The target was the UPF0342 protein HPY66_3350 from Bacillota, or possibly a single domain of it. The binding site was a largely helical surface bearing both nonpolar and charged side chains.

Target sequence: MNPYDIAHQLARTLKDSPEYKEYRELKKVVDADEEKKKIVEDFRKKQYELQTMKAMGQDIGEGEMEKLHYLYNLASMDENIKSLIRAEQRLGQLLTDIYKIIGDALKPEEQI

Starting sequence of the 80-residue minibinder: MSREELIEELKEVAEELLDEEAKEELVERIDNLAPNIRGDLQLKLLRQYFSQAKEAEETGDEKAYEQAIRSIKFLIKELQ

Folding the sequences together gives this model.
Amino acid sequence: MNPYDIAHQLARTLKDSPEYKEYRELKKVVDADEEKKKIVEDFRKKQYELQTMKAMGQDIGEGEMEKLHYLYNLASMDENIKSLIRAEQRLGQLLTDIYKIIGDALKPEEQI
Amino acid sequence: MSREELIEELKEVAEELLDEEAKEELVERIDNLAPNIRGDLQLKLLRQYFSQAKEAEETGDEKAYEQAIRSIKFLIKELQ
């Protein structure tokens, strides 16, 4: 069995995972409400902007952090948005763990 | 009440919080304004910030009070 066949099997397993199913259902609920959908989009956009700035070695100003905190607090006012954010984090952690398994298997000796 | 009138009322409330002990009255003003705001989550968050300011004042937690005021001002700016 070649790596591509196994990758397709992994993809099917991930689509059936509790992490993905929970994310998918919560995203449907949130996206059905335009106000909530926009709150999540604005939060994720600001998160991405700040992560990119940090990765580029830029200082994050007080105003940027204040906006992020505001968007997070706003998102926290709705239980479905909160649950969606947590479900995204859990799914992201699952994918990170899988990438780490693959990466560790391919690293020769420096990880000892 | 129009959205512009509501924003002006909220700005006035935020400016009065700097040196005043009228937090209960300010919470009541926000409660009276609540039916005029359709951004329900923003209104819910604003009410939470006012409650935090009231709690911080009652316990003498000056740092928590200043943070709540800062948060209220930021939220009102976002409403515009």

On the target, the site comprised the helical residues Glu35, Lys36, Ile39, Glu62, Glu66, Lys67, Tyr70, Asn73, Leu74 and Met77, and the loop residue Asp78. The binder faced it with its third and fourth helices. All structures and binding outcomes described here were predicted, and none was measured. Each trial changed the parent sequence, meaning the best binder up to that point, and was judged against it.

In trial 1, changing aspartate 40 to leucine and leucine 45 to histidine was predicted to make the binder bind worse. In the third helix, Leu45 had rested against the target's Tyr70, Asn73, Leu74 and Met77, whereas Asp40 only grazed target Glu35. The variant could not be placed reliably. A polar ring probably suited the largely nonpolar patch poorly, although the two changes were not separated.

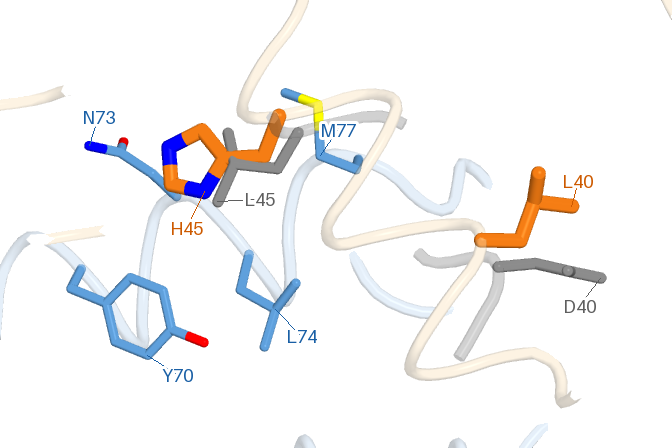
Leucine 45 to histidine and aspartate 40 to leucine, with old side chains in gray, new ones in orange, and target Tyr70, Asn73, Leu74 and Met77 in blue. Only one of the repeated predictions is pictured each time, with dashes for its possible hydrogen bonds; the discussion ignores those that don't recur across predictions.

Trial 2 changed leucine 45 to isoleucine and tyrosine 49 to aspartate, and the modelled interface was plausibly far less stable. No dependable binding mode emerged. Isoleucine branches closer to the backbone than leucine and may have fitted less well, while aspartate was probably too short to keep the hydrogen bond from Tyr49 to target Asn73.

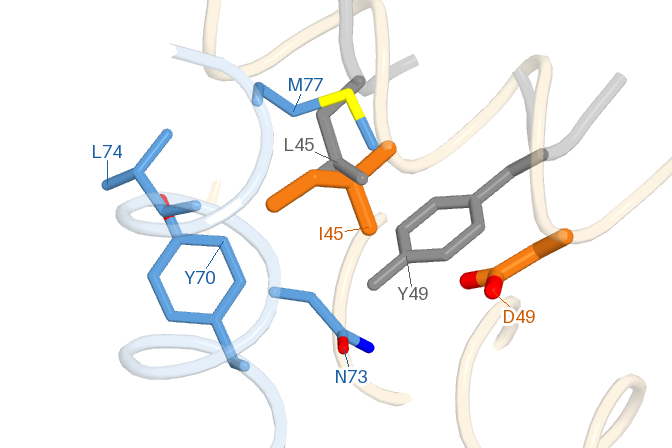
Leucine 45 to isoleucine and tyrosine 49 to aspartate, with target Tyr70, Asn73, Leu74 and Met77.

In trial 3, changing phenylalanine 74 to leucine and glutamate 78 to glutamine was expected to weaken binding. From the fourth helix, Phe74 had covered the target's Glu66, Lys67 and Tyr70, but leucine reached only Glu66. Gln78 still touched target Tyr70 but replaced the salt bridge to Lys67 with a hydrogen bond. Either the reduced packing or the lost charge pairing could have been responsible.

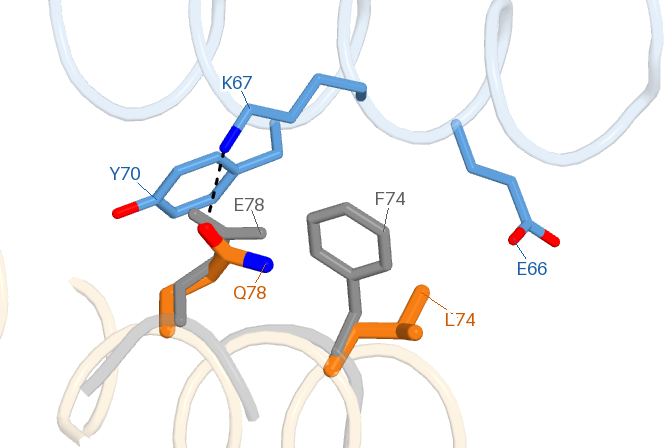
Glutamate 78 to glutamine and phenylalanine 74 to leucine, with target Glu66, Lys67 and Tyr70.

Given lysine 44 to alanine in trial 4, the binder was predicted to bind far worse. Lys44, in the third helix, had lain against target Met77 and hydrogen-bonded to its backbone. Alanine lacks both the reach and the amino group, which may explain why the variant found no convincing position on the target.

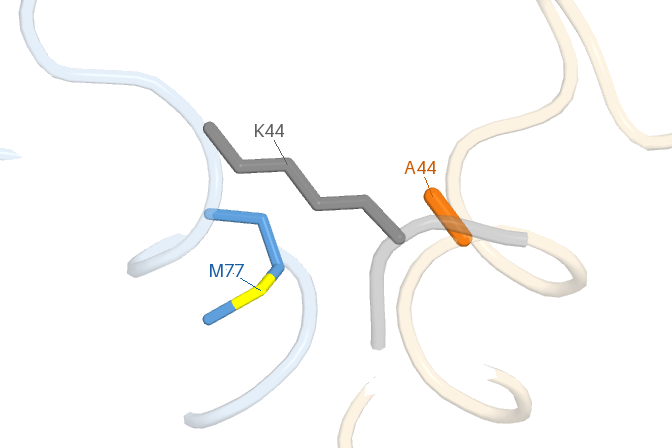
Lysine 44 to alanine beside target Met77, with the variant superimposed on the parent's pose.

After glutamine 48 to leucine in trial 5, the computed interface was plausibly much less stable. Gln48 had also leaned on target Met77, and the variant's placement was uncertain. Leucine would ordinarily suit a methionine neighbour, so the contacts did not explain this result.

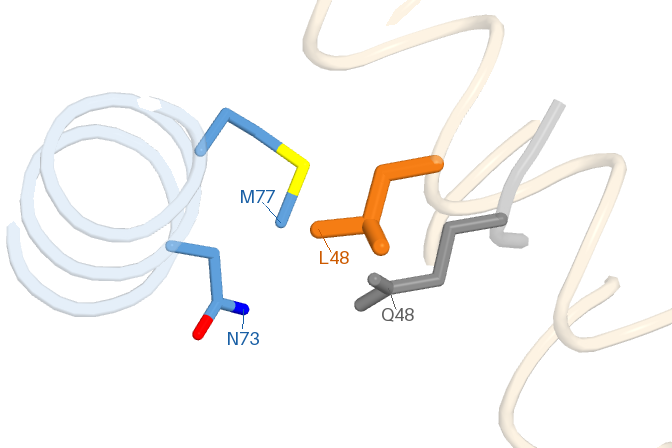
Glutamine 48 to leucine near target Asn73 and Met77, with the variant superimposed on the parent's pose.

In trial 6, tyrosine 49 to glutamine was expected to weaken binding. The hydrogen bond to target Asn73 disappeared, and Gln49 made no lasting contact in its place. Since glutamine can also form hydrogen bonds, the length and rigidity of tyrosine probably mattered.

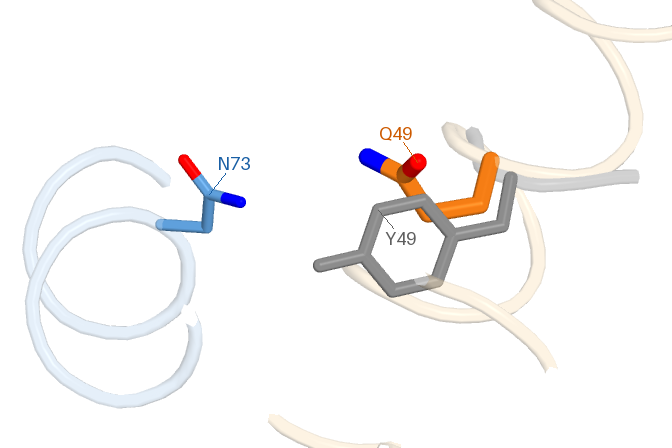
Tyrosine 49 to glutamine, with target Asn73.

Trial 7 changed glutamine 42 to lysine and glutamine 48 to glycine, and the binder was predicted to bind worse. Lys42 stayed against target Leu74 but lacked glutamine's hydrogen bond to Tyr70, and Gly48 lost touch with target Met77. Glycine may also have loosened the third helix, which held both positions.

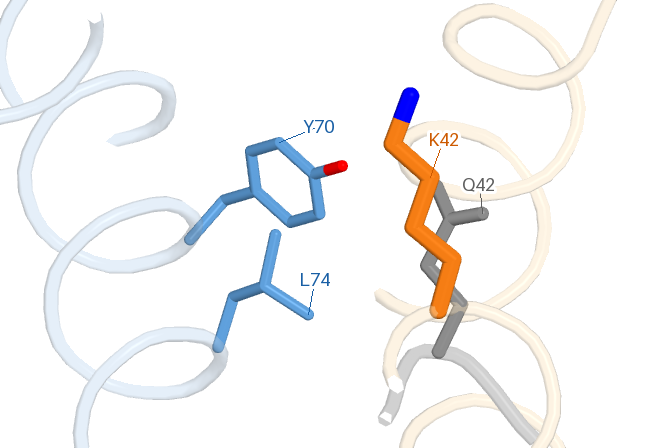
Glutamine 42 to lysine, with target Tyr70 and Leu74.

With leucine 45 to tyrosine in trial 8, the modelled interface was plausibly far less stable. Leucine had nestled among the target's Tyr70, Asn73, Leu74 and Met77, whereas the variant gave no trustworthy complex. This lone change suggested that the patch could not accommodate a larger ring with a polar tip.

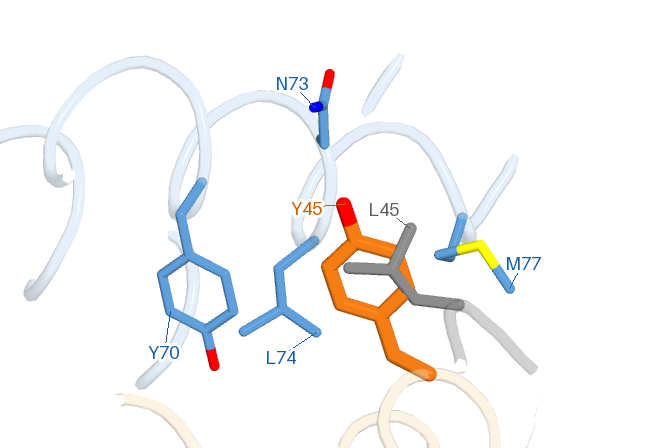
Leucine 45 to tyrosine, with target Tyr70, Asn73, Leu74 and Met77.

In trial 9, glutamine 42 to leucine was expected to improve binding. Leu42 gave up the hydrogen bond to target Tyr70 and packed against both Tyr70 and Leu74. Binder Ile37 newly met target Glu35 and Lys36, forming a backbone hydrogen bond to Glu35, while binder Leu41 and Leu45 parted from target Ile39 and Tyr70, respectively. The gain may have come from local nonpolar packing or from this wider adjustment. The variant became the parent sequence.

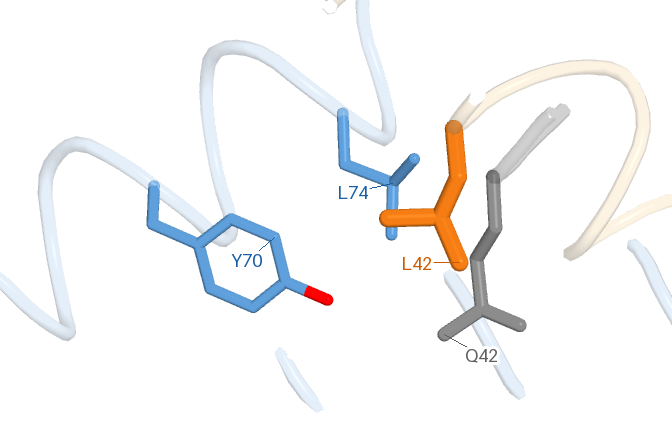
Glutamine 42 to leucine, with target Tyr70 and Leu74.

Given arginine 38 to aspartate and arginine 70 to leucine in trial 10, the binder was predicted to bind much worse. Arg38, in the third helix, had hydrogen-bonded to target Tyr70, and Arg70, in the fourth, had formed a salt bridge with target Glu66. The variant could not be positioned with confidence. Removing positive charge and adding negative charge probably clashed with the site's acidic residues.

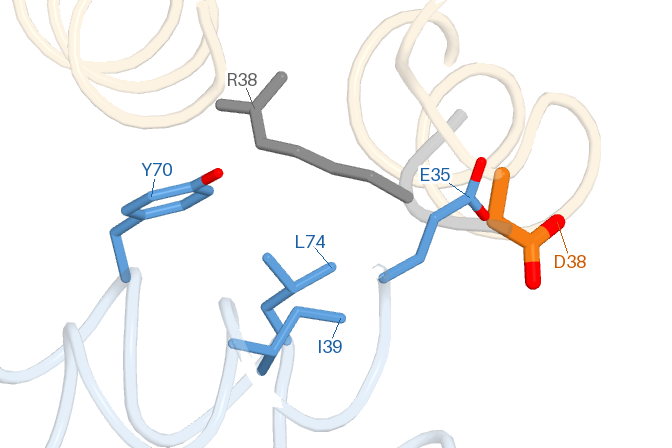
Arginine 38 to aspartate, with target Glu35, Ile39, Tyr70 and Leu74.

Trial 11 changed isoleucine 37 to leucine and leucine 75 to alanine, and the computed interface was plausibly more stable. Leu37 kept the contacts with target Glu35 and Lys36 and also reached Ile39, while the smaller Ala75 still touched target Tyr70. Binder Arg38 exchanged its hydrogen bond to Tyr70 for a salt bridge with the target's Asp42, and binder Leu45 and Glu78 gained packing against target Tyr70 and Lys67, respectively. Either change may have let the helices seat better, and both were carried forward.

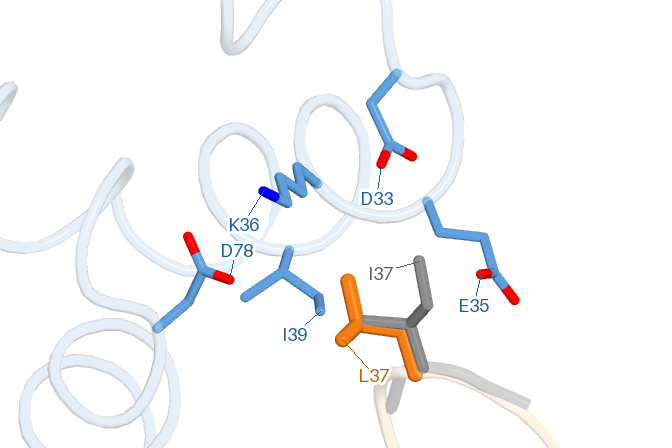
Isoleucine 37 to leucine, with target Asp33, Glu35, Lys36, Ile39 and Asp78.

In trial 12, changing leucine 37 to tryptophan and phenylalanine 74 to histidine was expected to weaken binding greatly. Trp37 extended to target Asp78 but lost the backbone hydrogen bond to Glu35, and His74 no longer reached target Glu66. The binder's Arg38 salt bridge also went, as did the packing of Leu41 and Lys44 against target Asp78 and Met77. The bulky indole may have displaced the third helix, though histidine could have contributed.

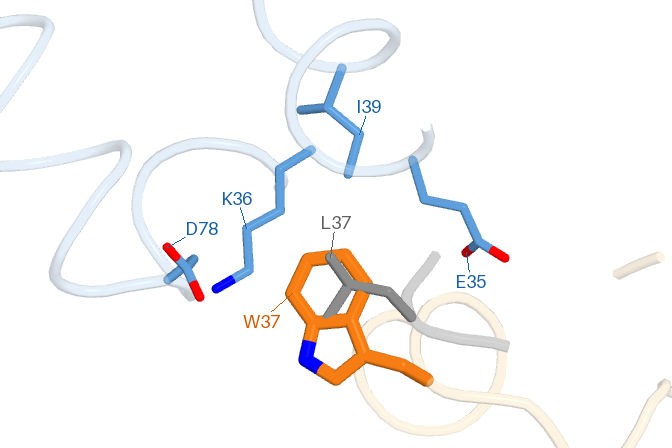
Leucine 37 to tryptophan, with target Glu35, Lys36, Ile39 and Asp78.

With leucine 41 to arginine in trial 13, the binder was predicted to bind far worse. Leu41 had sat against target Met77 and Asp78, and the variant had no well-defined binding mode. Despite the nearby aspartate, the position appeared to favor a compact nonpolar side chain over a long charged one.

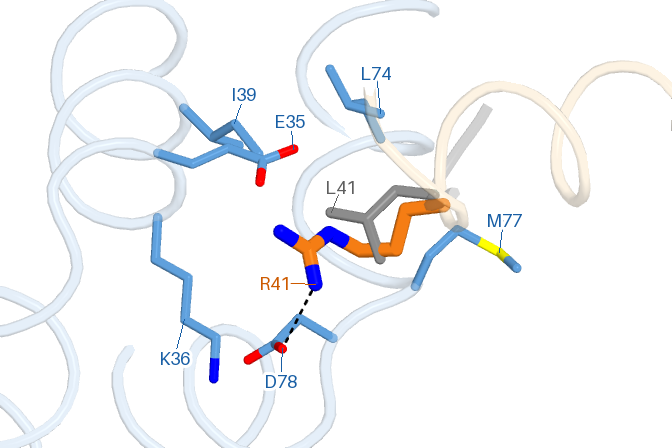
Leucine 41 to arginine, with target Glu35, Lys36, Ile39, Leu74, Met77 and Asp78.

After leucine 41 to arginine and leucine 42 to glutamine in trial 14, the modelled interface was plausibly far less stable. Arg41 touched target Ile39 and formed a salt bridge with Asp78, but lay close to the like charge of Lys36. Gln42 recovered its hydrogen bond to target Tyr70, while binder Leu37 lost its hold on Glu35 and Lys36. In light of trial 13, arginine was the likelier cause, its new salt bridge apparently failing to offset the disruption.

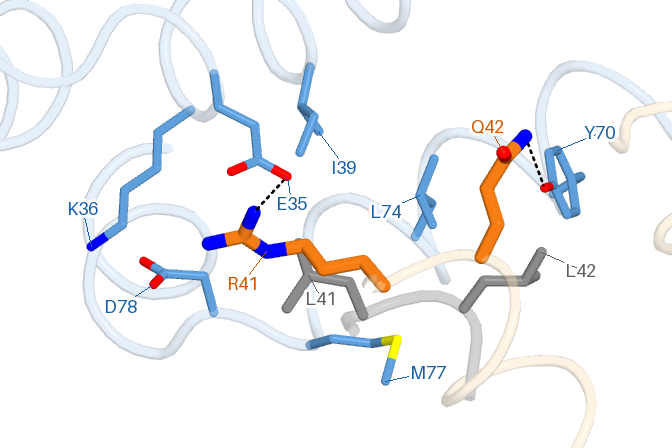
Leucine 41 to arginine and leucine 42 to glutamine, with target residues including Lys36, Ile39, Tyr70, Leu74 and Asp78.

In trial 15, changing leucine 37 to tyrosine and leucine 42 to glycine was expected to weaken binding sharply. Tyr37 made no persistent contact, and Gly42 only brushed the target where leucine had packed against Leu74. Binder Leu41 took over the backbone hydrogen bond to target Glu35, binder Asp40 came unfavorably close to that same acid, and Arg38 lost its salt bridge. This pattern suggested that the third helix had slipped along the site.

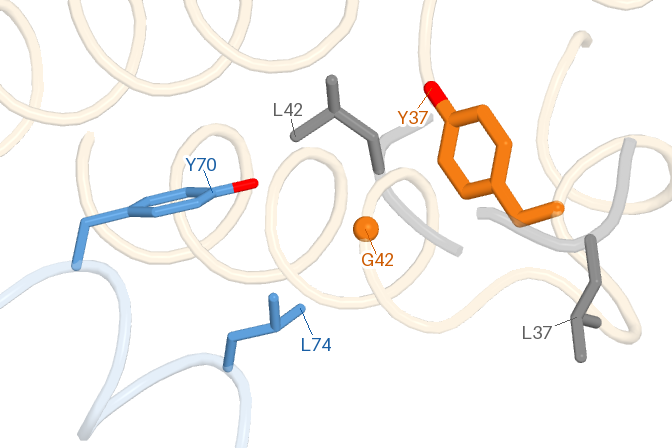
Leucine 37 to tyrosine and leucine 42 to glycine, with target Tyr70 and Leu74 and the parent binder superimposed on the new pose.

Given leucine 45 to glutamate and phenylalanine 74 to histidine in trial 16, the binder was predicted to bind worse. Glu45 remained against target Asn73, Leu74 and Met77 but lost Tyr70, which was the only partner His74 retained. The binder's Arg38 salt bridge disappeared, along with the packing of Ala75 and Glu78 against target Tyr70 and Lys67, respectively. Placing a carboxylate among nonpolar groups was probably costly, as was the reduced contact of histidine.

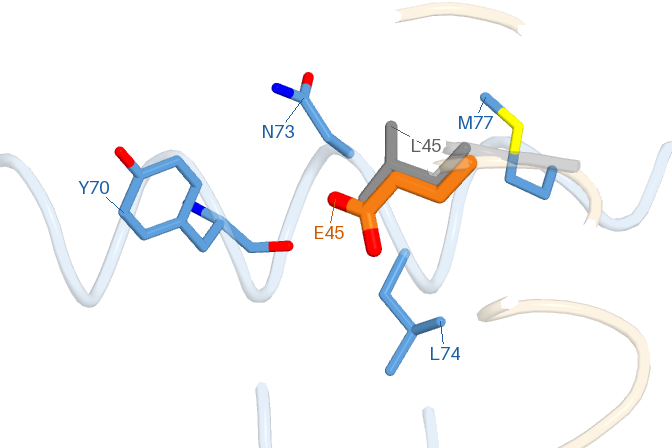
Leucine 45 to glutamate, with target Tyr70, Asn73, Leu74 and Met77.

Trial 17 changed alanine 22 to glutamate, and the computed interface was plausibly about as stable as before. This position lay in the binder's second helix, and neither side chain consistently engaged the target. The parent sequence was retained.

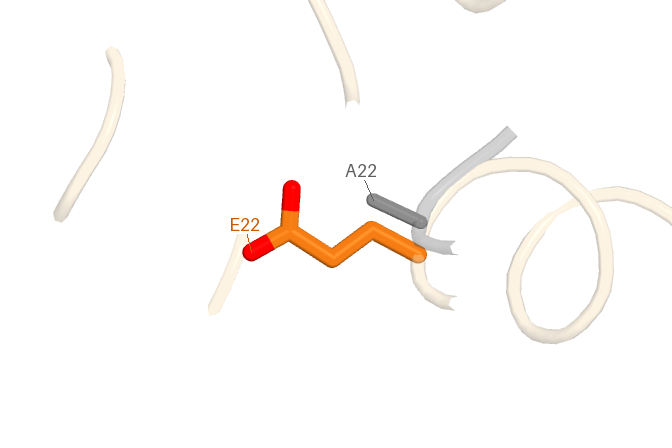
Alanine 22 to glutamate, with no target residue near enough to be shown.

In trial 18, changing valine 13 to alanine and leucine 42 to glutamine was expected to improve binding. In this parent, Leu42 touched only target Leu74, and glutamine kept that contact while restoring the hydrogen bond to Tyr70. Binder Leu41 and Lys44 ceased to pack against target Asp78 and Met77, respectively. The hydrogen bond may have helped, but position 13, in the first helix and without steady target contact, could have acted through the binder's fold. Both changes entered the parent sequence.

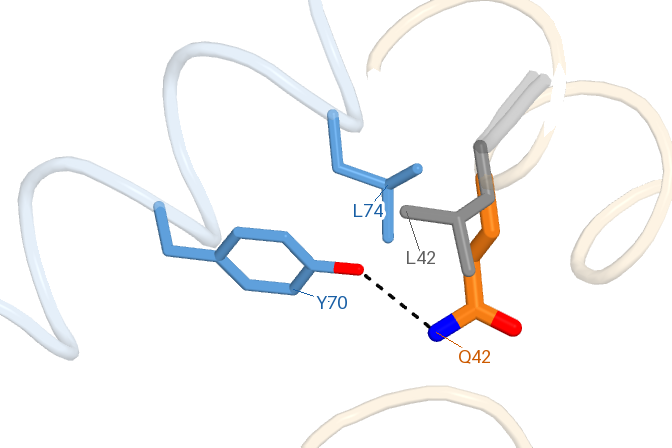
Leucine 42 to glutamine, with target Tyr70 and Leu74.

With glutamine 42 to leucine and phenylalanine 50 to tyrosine in trial 19, the binder was predicted to bind worse. Leu42 again traded the hydrogen bond to target Tyr70 for packing, and binder Leu41 regained target Asp78. Neither residue at position 50 held a target contact. Because the same change at position 42 had been favorable in trial 9, either its effect depended on the surrounding sequence or Tyr50 carried an indirect cost; the contacts did not settle which.

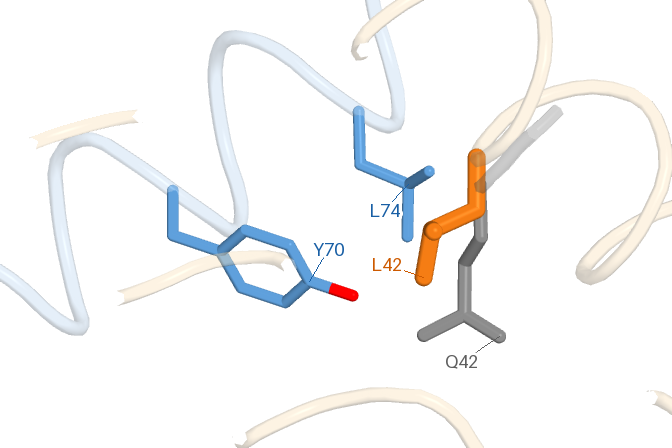
Glutamine 42 to leucine, with target Tyr70 and Leu74.

The best design was that of trial 18, which had a confidently modelled interface and was predicted to bind far better than the starting design. It differed from the start by valine 13 to alanine, isoleucine 37 to leucine and leucine 75 to alanine, position 42 having returned to glutamine.

Final sequence: MSREELIEELKEAAEELLDEEAKEELVERIDNLAPNLRGDLQLKLLRQYFSQAKEAEETGDEKAYEQAIRSIKFAIKELQ

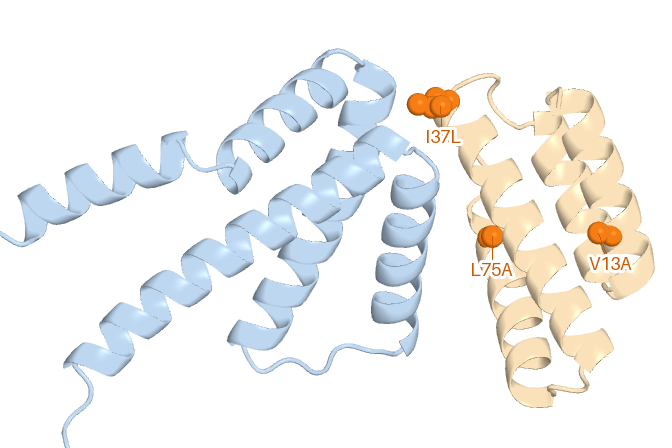
The final complex, with the target in pale blue, the binder in pale orange and side chains differing from the start as orange spheres.

Overall, the predictions favored a row of leucines on the binder's third helix: Leu37 against target Glu35, Lys36 and Ile39, Leu41 against Met77, and Leu45 among Tyr70, Asn73, Leu74 and Met77. Beside these, they favored Tyr49 for its hydrogen bond to target Asn73, and glutamine or leucine at position 42, apparently depending on context, to meet target Tyr70 and Leu74. Lys44 and Gln48 were best left in place when tested, although neither was among the final contacts. On the fourth helix, the preferred arrangement had Phe74 across target Glu66, Lys67 and Tyr70, with a small Ala75 alongside. It also matched charges, pairing binder Arg70 with target Glu62 and Glu66 and binder Glu78 with target Lys67, and it retained Arg38, which ended against target Leu74. The evidence for Arg38 and the fourth helix came only from paired changes.

The predictions most clearly disfavored arginine at binder position 41, alanine at 44, tyrosine at 45, leucine at 48 and glutamine at 49. Less directly, they argued against large aromatic rings at 37, polar or charged groups at 45, glycine within the third helix, smaller replacements for Phe74, and removal of the interface arginines.